# Editing an antibody against a wheat repeat protein

The target is the pentacotripeptide-repeat region of a PRORP domain-containing protein from Triticum aestivum.

Target sequence: MFCEADRLFSEMVERGLEPNEVTYPILIHSLSKRGMMEDELHMFDGMREKGVKVTVYPYNSLINGCYKHDDLDRAMGFLDEMAEIGVTLNVASYCPVPWNSIERWMRRVAKWT

Starting antibody Fv, with heavy (HC) and light (LC) chains each numbered sequentially: VH: EVQLLESGGGLVQPGGSLRLSCAASGFSLRYHPMSWVRQAPGKGLEWVSAIEQLGLNTYYADSVKGRFTISRDNSKNTLYLQMNSLRDEDTAVYYCAKIMNRNGSYSLDDWGQGTLVTVSS VL: DIQMTQSPSSLSASVGDRVTITCQASQDIEDELNWYQQRPGKAPKLLIFEASRLQTGVPSRFSGSGSGTDFTFTISSLQPEDIATYYCQQSESLPWTFGQGTKLEIK

Backbone model:
């Protein structure tokens, strides 16, 4: 399941560290570098559930991870989610995504709204 | 294996209410927008509603706007459709479907088996 | 709203035949067109997305082409399991709309 994500979170709390906009990205990045995609997603969802401010950086990590695993549907889904909550893309957001896919997505998001 | 299973359909009188559920298994609803599509007996497909991944934005066909409410509970991996003020023309099989986003193009790539709603006096 | 018109409404063909179904949009939808197969008593199944892209696991005898307002769906060699109703659907803008369907039978 999400054993490593849960372990890292529990260790953080046991050491007295607050789960916040600084600590969550550190844990998410650690899981991302280790290729632990499902644990990374679980940690990210925990961050959102606690109401921690979400920036572009966790999303960029997730998008890159999705593309490395050829999970294009989920990668594009994170772009949609960023638009849903108003997080602005940067250059790193679309580095792993083909430019024509980004252009198409921008037009579609505008038409949904 | 990806599966979507609708439930909650049945016979109801005009003006009545029903709540449809769609339970997902084999994947997480959390990462995908979802849709309801209906099909009246012997007729074609009609898009009904859509909801984004976090449930912050919802969309409705004009024929159901104000009467139907789409919602999701990502922790239960379940999609819902609350149907109020039902009319005879709402009689249909209701499908839930996963919205696929491939290269910025949207489609409905996984469908449930459907649940029948019959609105009759 | 964008209206989608399919032709023909029904057709009958023999196993091995090449089958062609057309779909016309009431306005330019670029390549935002999907094709679905619905076997009798079953849920629809996505076959083609983005006008011409084959969905994973769909046999290569199915294909799609077109852009703008005129689209074509083809079965290169009809098989018995292809008995179904076929729908086009635009995903260019909400509300998403379907064609009225084409019922395909084997004679």
């Amino acid at each position: 399941m999400f054993c490593e994500a849960d372990r890292l979170f529990s260790e953080m709390v046991e050491r007295g560290l607050e789960p916040n906009e600084v600590t969550y990205p550190i844990l998410i990045h650690s899981l991302s570098k280790r290729g632990m995609m499902e644990d990374e997603l679980h940690m990210f969802d925990g961050m959102r559930e606690k109401g921690v401010k979400v920036t572009v950086y966790p999303y960029n990590s997730l998008i890159n991870g999705c593309y490395k695993h050829d999970d294009l549907d989920r990668a594009m889904g994170f772009l949609d989610e960023m638009a849903e909550i108003g997080v602005t893309l940067n250059v790193a957001s679309y580095c792993p995504v083909p430019w024509n896919s980004i252009e198409r997505w921008m037009r579609r998001v505008a038409k949904w709204t | 294996e990806v599966q979507l299973l609708e439930s909650g359909g049945g016979l109801v009188q005009p003006g009545g209410s029903l709540r449809l559920s769609c339970a997902a298994s084999g994947f997480s609803l959390r990462y995908h927008p979802m849709s309801w599509v209906r099909q009246a007996p012997g007729k074609g497909l009609e898009w009904v509603s859509a909801i984004e991944q976090l449930g912050l934005n919802t969309y409705y066909a004009d024929s159901v706007k104000g009467r139907f409410t789409i919602s999701r509970d990502n922790s239960k991996n379940t999609l819902y459709l609350q149907m109020n003020s039902l009319r005879d023309e709402d009689t249909a099989v209701y499908y839930c479907a996963k919205i696929m986003n491939r290269n910025g193009s949207y489609s409905l790539d996984d469908w449930g088996q459907g649940t029948l709603v019959t609105v009759s006096s | 709203d964008i209206q989608m018109t399919q032709s023909p409404s029904s057709l009958s063909a023999s196993v091995g035949d090449r089958v062609t179904i057309t779909c016309q949009a009431s306005q330019d939808i670029e390549d935002e067109l999907n094709w679905y197969q619905q076997r009798p008593g079953k849920a629809p199944k996505l076959l083609i997305f983005e006008a011409s892209r084959l969905q994973t696991g769909v046999p290569s005898r199915f294909s799609g082409s077109g852009s703008g307002t005129d689209f074509t769906f083809t079965i290169s060699s009809l098989q018995p399991e292809d008995i179904a109703t076929y729908y086009c659907q635009q995903s260019e803008s909400l509300p998403w709309t379907f064609g009225q369907g084409t019922k395909l039978e084997i004679k």

All structures and binding effects here are computed predictions, not experimental measurements.

## The heavy-chain loops

What happens with isoleucine in place of HC Leu54, which rests against target Arg48, Glu81 and Glu84? Predicted affinity hardly moves, so the starting design remains the template, the base for each new variant. Isoleucine trades Arg48 for target Ile85 and keeps a backbone hydrogen bond to Glu84, apparently an even exchange.

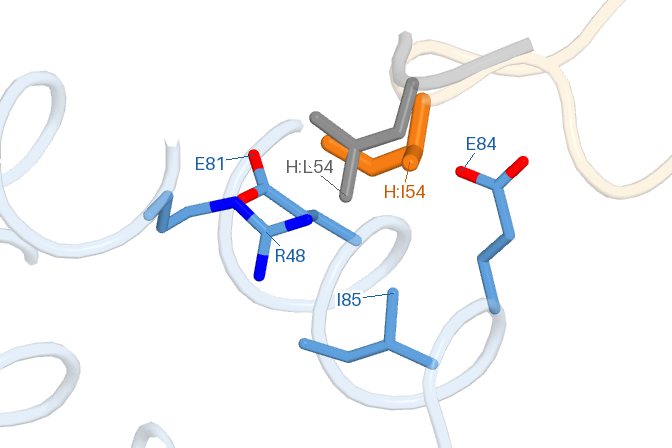
Isoleucine (orange) in place of HC Leu54 (gray), with target Arg48, Glu81, Glu84 and Ile85 (blue). Here and below, any dashes link polar atoms that lie close in one sampled model; only those that persist from model to model count as bonds in the text.

How about valine in place of HC Asn57, which grazes target Glu84, plus glutamate in place of LC Asp31, which forms a salt bridge with target Arg104? Computed binding goes down, and the template stays. The variant cannot be placed reliably on the target, leaving the cause unclear.

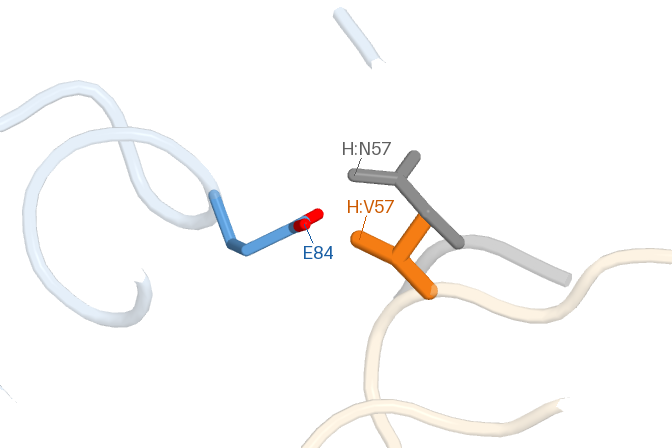
Valine in place of HC Asn57, near target Glu84.

What does serine do in place of HC Met100, which lies against target Asp73? Predicted binding is about the same, and the edit is dropped. Serine hydrogen-bonds to Asp73, plausibly offsetting the lost packing.

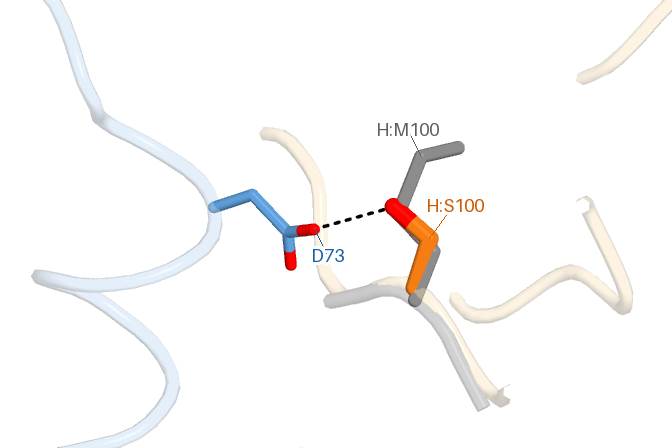
Serine in place of HC Met100, beside target Asp73.

What follows from tyrosine in place of HC Gly55 and isoleucine in place of HC Leu56, where both backbones hydrogen-bond to target Glu84? The pair is predicted to weaken binding and is discarded. Isoleucine keeps its bond, but tyrosine does not, and the salt bridge from HC Lys98 to target Asp73 disappears. The loop may need glycine's flexibility, though neither edit is tested alone.

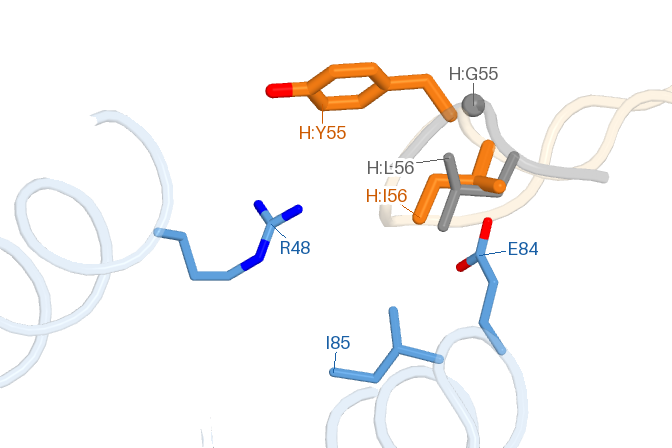
Tyrosine and isoleucine in place of HC Gly55 and Leu56, with target Arg48, Glu84 and Ile85.

What about lysine in place of HC Leu54, amid target Arg48, Glu81 and Glu84? Predicted affinity decreases sharply, so leucine stays. No dependable model of the complex emerges. Despite the nearby glutamates, lysine may lose leucine's packing and be repelled by Arg48.

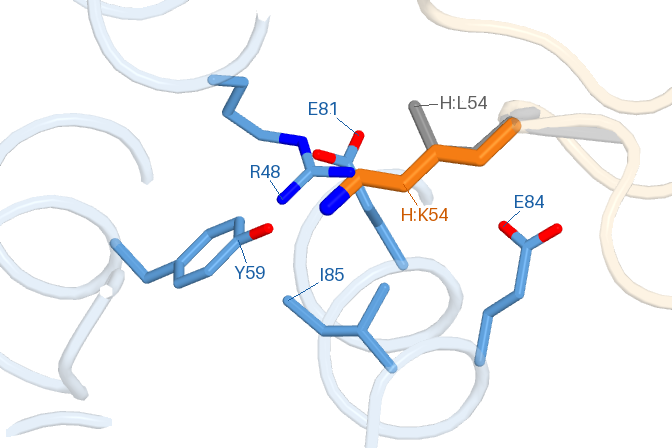
Lysine in place of HC Leu54, overlaid on the template's pose, with target Arg48, Glu81 and Glu84.

How does lysine fare in place of HC Tyr31, which touches target Leu41, Arg74 and Phe78 and hydrogen-bonds to Asp45? Computed binding goes far down, and tyrosine is retained. The variant's position is uncertain, but a flexible, positive side chain probably substitutes poorly for a ring on this partly hydrophobic patch.

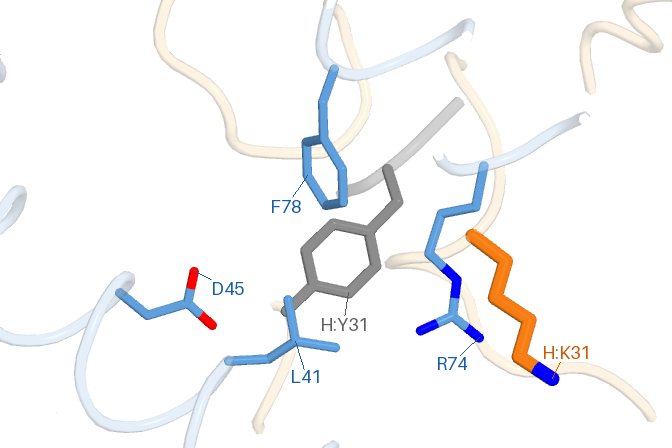
Lysine in place of HC Tyr31, with target Leu41, Asp45, Arg74 and Phe78.

HC Gln53 hydrogen-bonds to the backbone of target Gly77, and the HC Asn103 backbone to target Arg104. What comes of lysine in place of Gln53 and histidine in place of Asn103? Predicted affinity decreases, and neither is kept. Without a trustworthy structure, contacts cannot explain the loss.

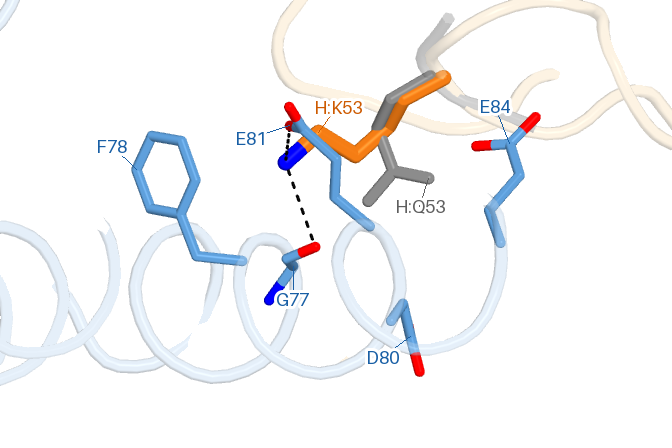
Lysine in place of HC Gln53, near target Gly77, Asp80 and Glu81.

HC Leu56 leans on target Glu84, while HC Tyr106 hydrogen-bonds to target Asp80 and touches Arg108 and Trp112. What if glycine stands in place of Leu56 and phenylalanine in place of Tyr106? Computed binding holds level, and the template is unchanged. Glycine preserves the backbone bond to Glu84, and phenylalanine loses Asp80 but still meets Arg108 and Trp112. The backbone at 56 and the ring at 106 seem to matter most.

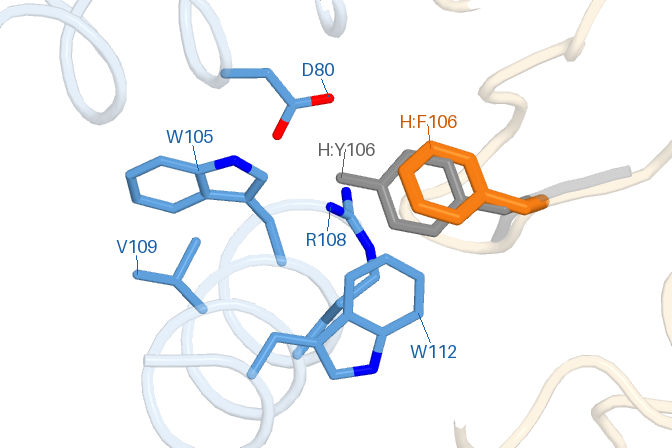
Phenylalanine in place of HC Tyr106, with target Asp80, Arg108 and Trp112.

## The target's basic helix and the interface edges

HC Asn103 bonds through its backbone to target Arg104, and LC Glu92 forms salt bridges with target Arg108 and Lys111. What is the effect of serine in place of Asn103 and aspartate in place of Glu92? Predicted affinity increases, and this variant becomes the template. Serine only brushes the target here, and aspartate keeps just the Lys111 pairing. Shorter side chains may fit more easily, but the contacts do not explain the gain.

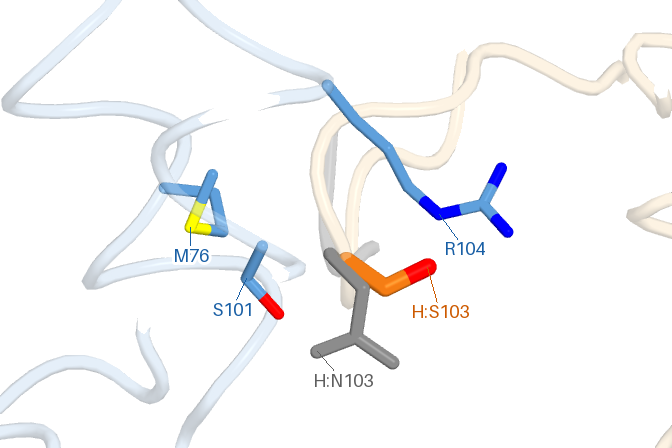
Serine in place of HC Asn103, near target Met76, Ser101 and Arg104.

What about methionine in place of HC Leu56, against target Glu84, with threonine in place of LC Ser93, which skims target Lys111? Predicted binding is little changed, so both are set aside. Methionine also reaches target Ile85, while threonine remains peripheral. Again, the side chain at 56 appears to count for little.

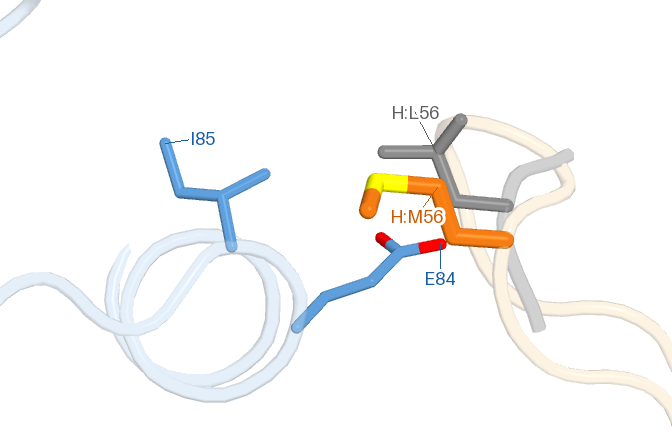
Methionine in place of HC Leu56, with target Glu84 and Ile85.

How does aspartate do in place of LC Glu32, which in this template scarcely reaches target Arg104? Computed affinity stays about level, and glutamate remains. Aspartate gains a salt bridge to target Arg108, whose benefit may be cancelled by the cost of stripping water from both charges.

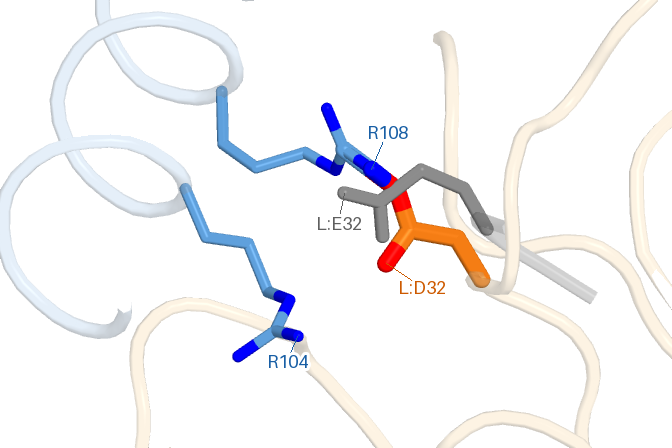
Aspartate in place of LC Glu32, with target Arg104 and Arg108.

And tyrosine in place of LC Glu30, which lies along target Arg107 and pairs with its charge? This edit is predicted to strengthen binding and joins the template. The salt bridge goes, but packing against Arg107 persists. An aromatic ring may suit arginine's flat, charged group while being easier to bury than glutamate.

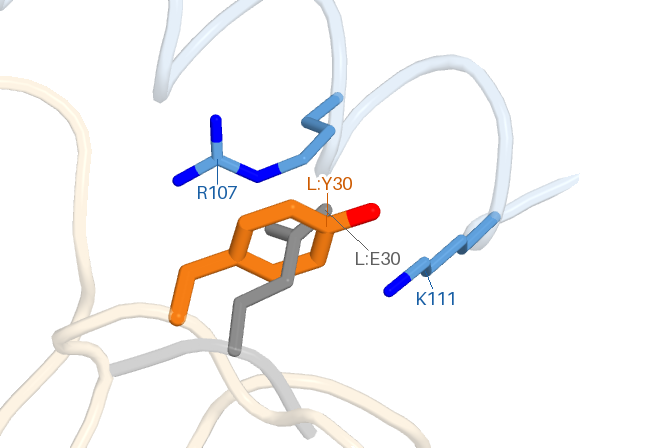
Tyrosine in place of LC Glu30, with target Arg107 and Lys111.

## The CDR3 loops

HC Lys98 forms a salt bridge with target Asp73, and HC Arg102 contacts target Leu72 and Asp73. What happens with asparagine in place of Lys98 and tryptophan in place of Arg102? Computed binding drops steeply, and the template stands. There is no reliable bound structure, but removing two positive charges beside Asp73 is a plausible cause, as is tryptophan's bulk.

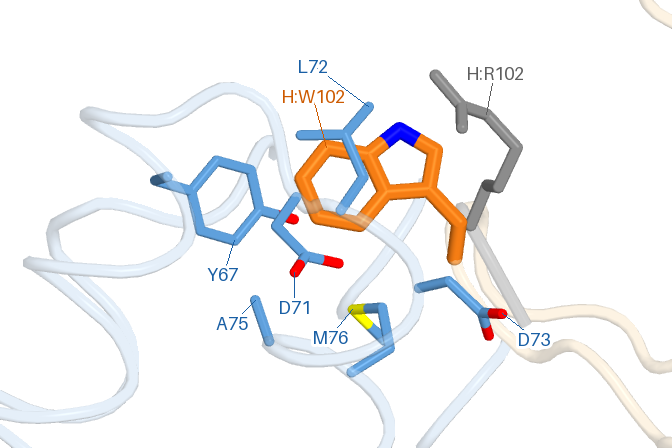
Tryptophan in place of HC Arg102, overlaid on the template's pose, with target Leu72, Asp73 and Met76.

The HC Ser103 backbone now bonds to target Ser101 and Arg104, and LC Asp92 pairs with target Lys111. What of restoring asparagine in place of Ser103 and glutamate in place of Asp92? Predicted affinity decreases, so the shorter residues stay. Glutamate adds a salt bridge to target Arg107, but the Ser101 bond goes, as does one from HC Tyr106 to target Arg108. Local fit may outweigh extra charge pairs.

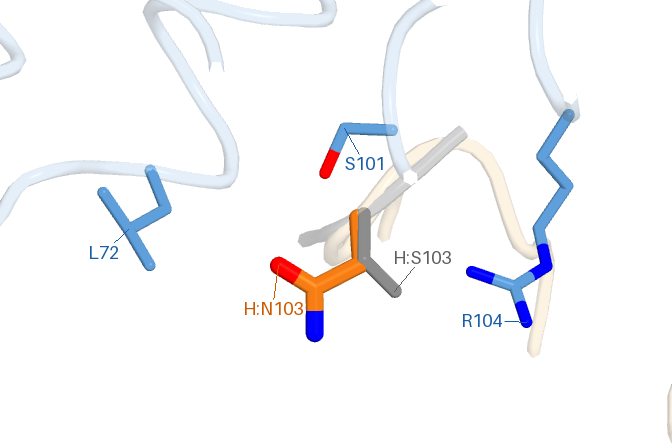
Asparagine in place of HC Ser103, with target Leu72, Ser101 and Arg104.

## Around target Glu84 and Trp112

HC Leu54 contacts target Arg48, Glu81 and Glu84, and both it and HC Gly55 hold Glu84 through their backbones. What do phenylalanine in place of Leu54 and aspartate in place of Gly55 do? They are predicted to weaken binding greatly and are dropped. Phenylalanine settles on target Phe78 and Glu81, aspartate finds no lasting partner, and both backbone bonds vanish. The ring may displace the loop, or Glu84 may repel the new acid.

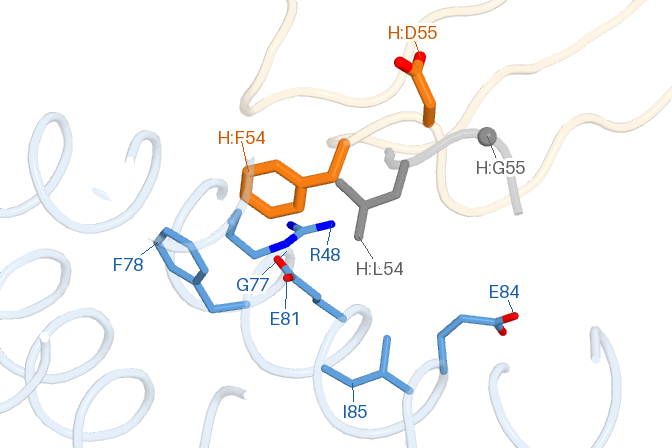
Phenylalanine and aspartate in place of HC Leu54 and Gly55, with target Phe78, Glu81 and Glu84.

What results from leucine in place of HC Glu52, which presses against the like-charged target Glu84, and leucine in place of LC Trp96, which touches target Trp112? Computed binding goes up, and both edits enter the template. Each leucine keeps its predecessor's partner, and HC Asn57 gains a backbone bond to Glu84. Relief of repulsion is a likely reason, although the two edits are not separated.

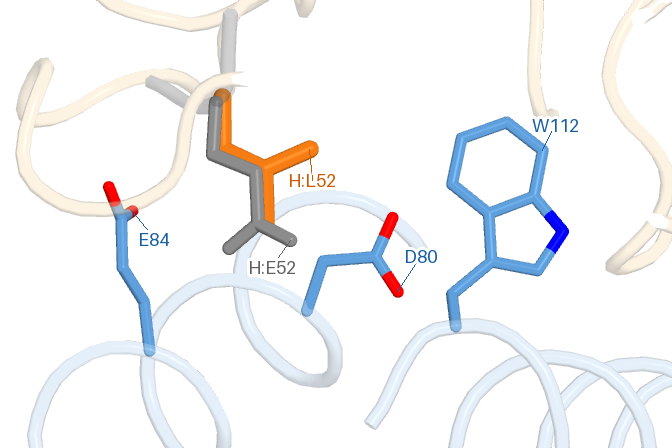
Leucine in place of HC Glu52, with target Asp80, Glu84 and Trp112.

## The whole interface

The best design carries HC Leu52 and Ser103 with LC Tyr30, Asp92 and Leu96. Its predicted binding is far stronger than the starting design's, with moderate confidence in the modelled interface.

Final sequence: VH: EVQLLESGGGLVQPGGSLRLSCAASGFSLRYHPMSWVRQAPGKGLEWVSAILQLGLNTYYADSVKGRFTISRDNSKNTLYLQMNSLRDEDTAVYYCAKIMNRSGSYSLDDWGQGTLVTVSS VL: DIQMTQSPSSLSASVGDRVTITCQASQDIYDELNWYQQRPGKAPKLLIFEASRLQTGVPSRFSGSGSGTDFTFTISSLQPEDIATYYCQQSDSLPLTFGQGTKLEIK

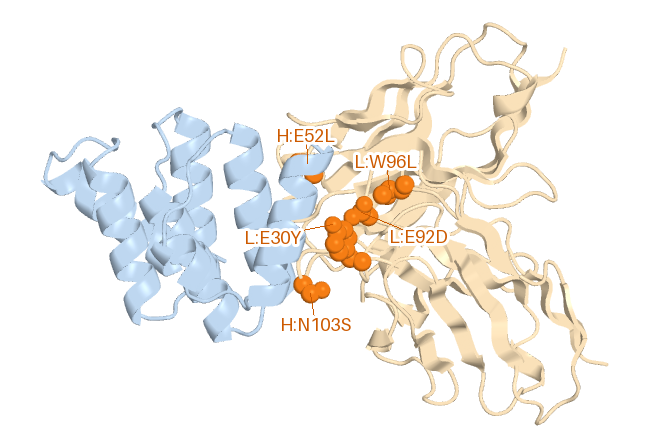
The final complex, with the target pale blue, the binder pale orange and the changed side chains as orange spheres.

The predictions favor an aromatic HC Tyr31 against target Leu41 and Phe78, and a branched aliphatic residue at HC 54. Target Glu84 appears best served by backbone hydrogen bonds from HC 54 to 57, with glycine at 55 and an uncharged neighbor at 52, while the side chain at 56 can vary. HC Lys98 and Arg102 supply positive charge beside target Asp73.

Along the basic helix, the models favor rings at HC 106 and LC 30 against target Arg108 and Arg107, light-chain acids facing target Arg104 and Lys111, and hydrophobic contacts around target Trp112. The short HC Ser103 and LC Asp92 are preferred as a pair.

The predictions argue against lysine at HC 31 or 54, and against combinations that replace HC Gly55 or strip the positive charges near target Asp73. An extra salt bridge alone is no assurance of higher predicted affinity.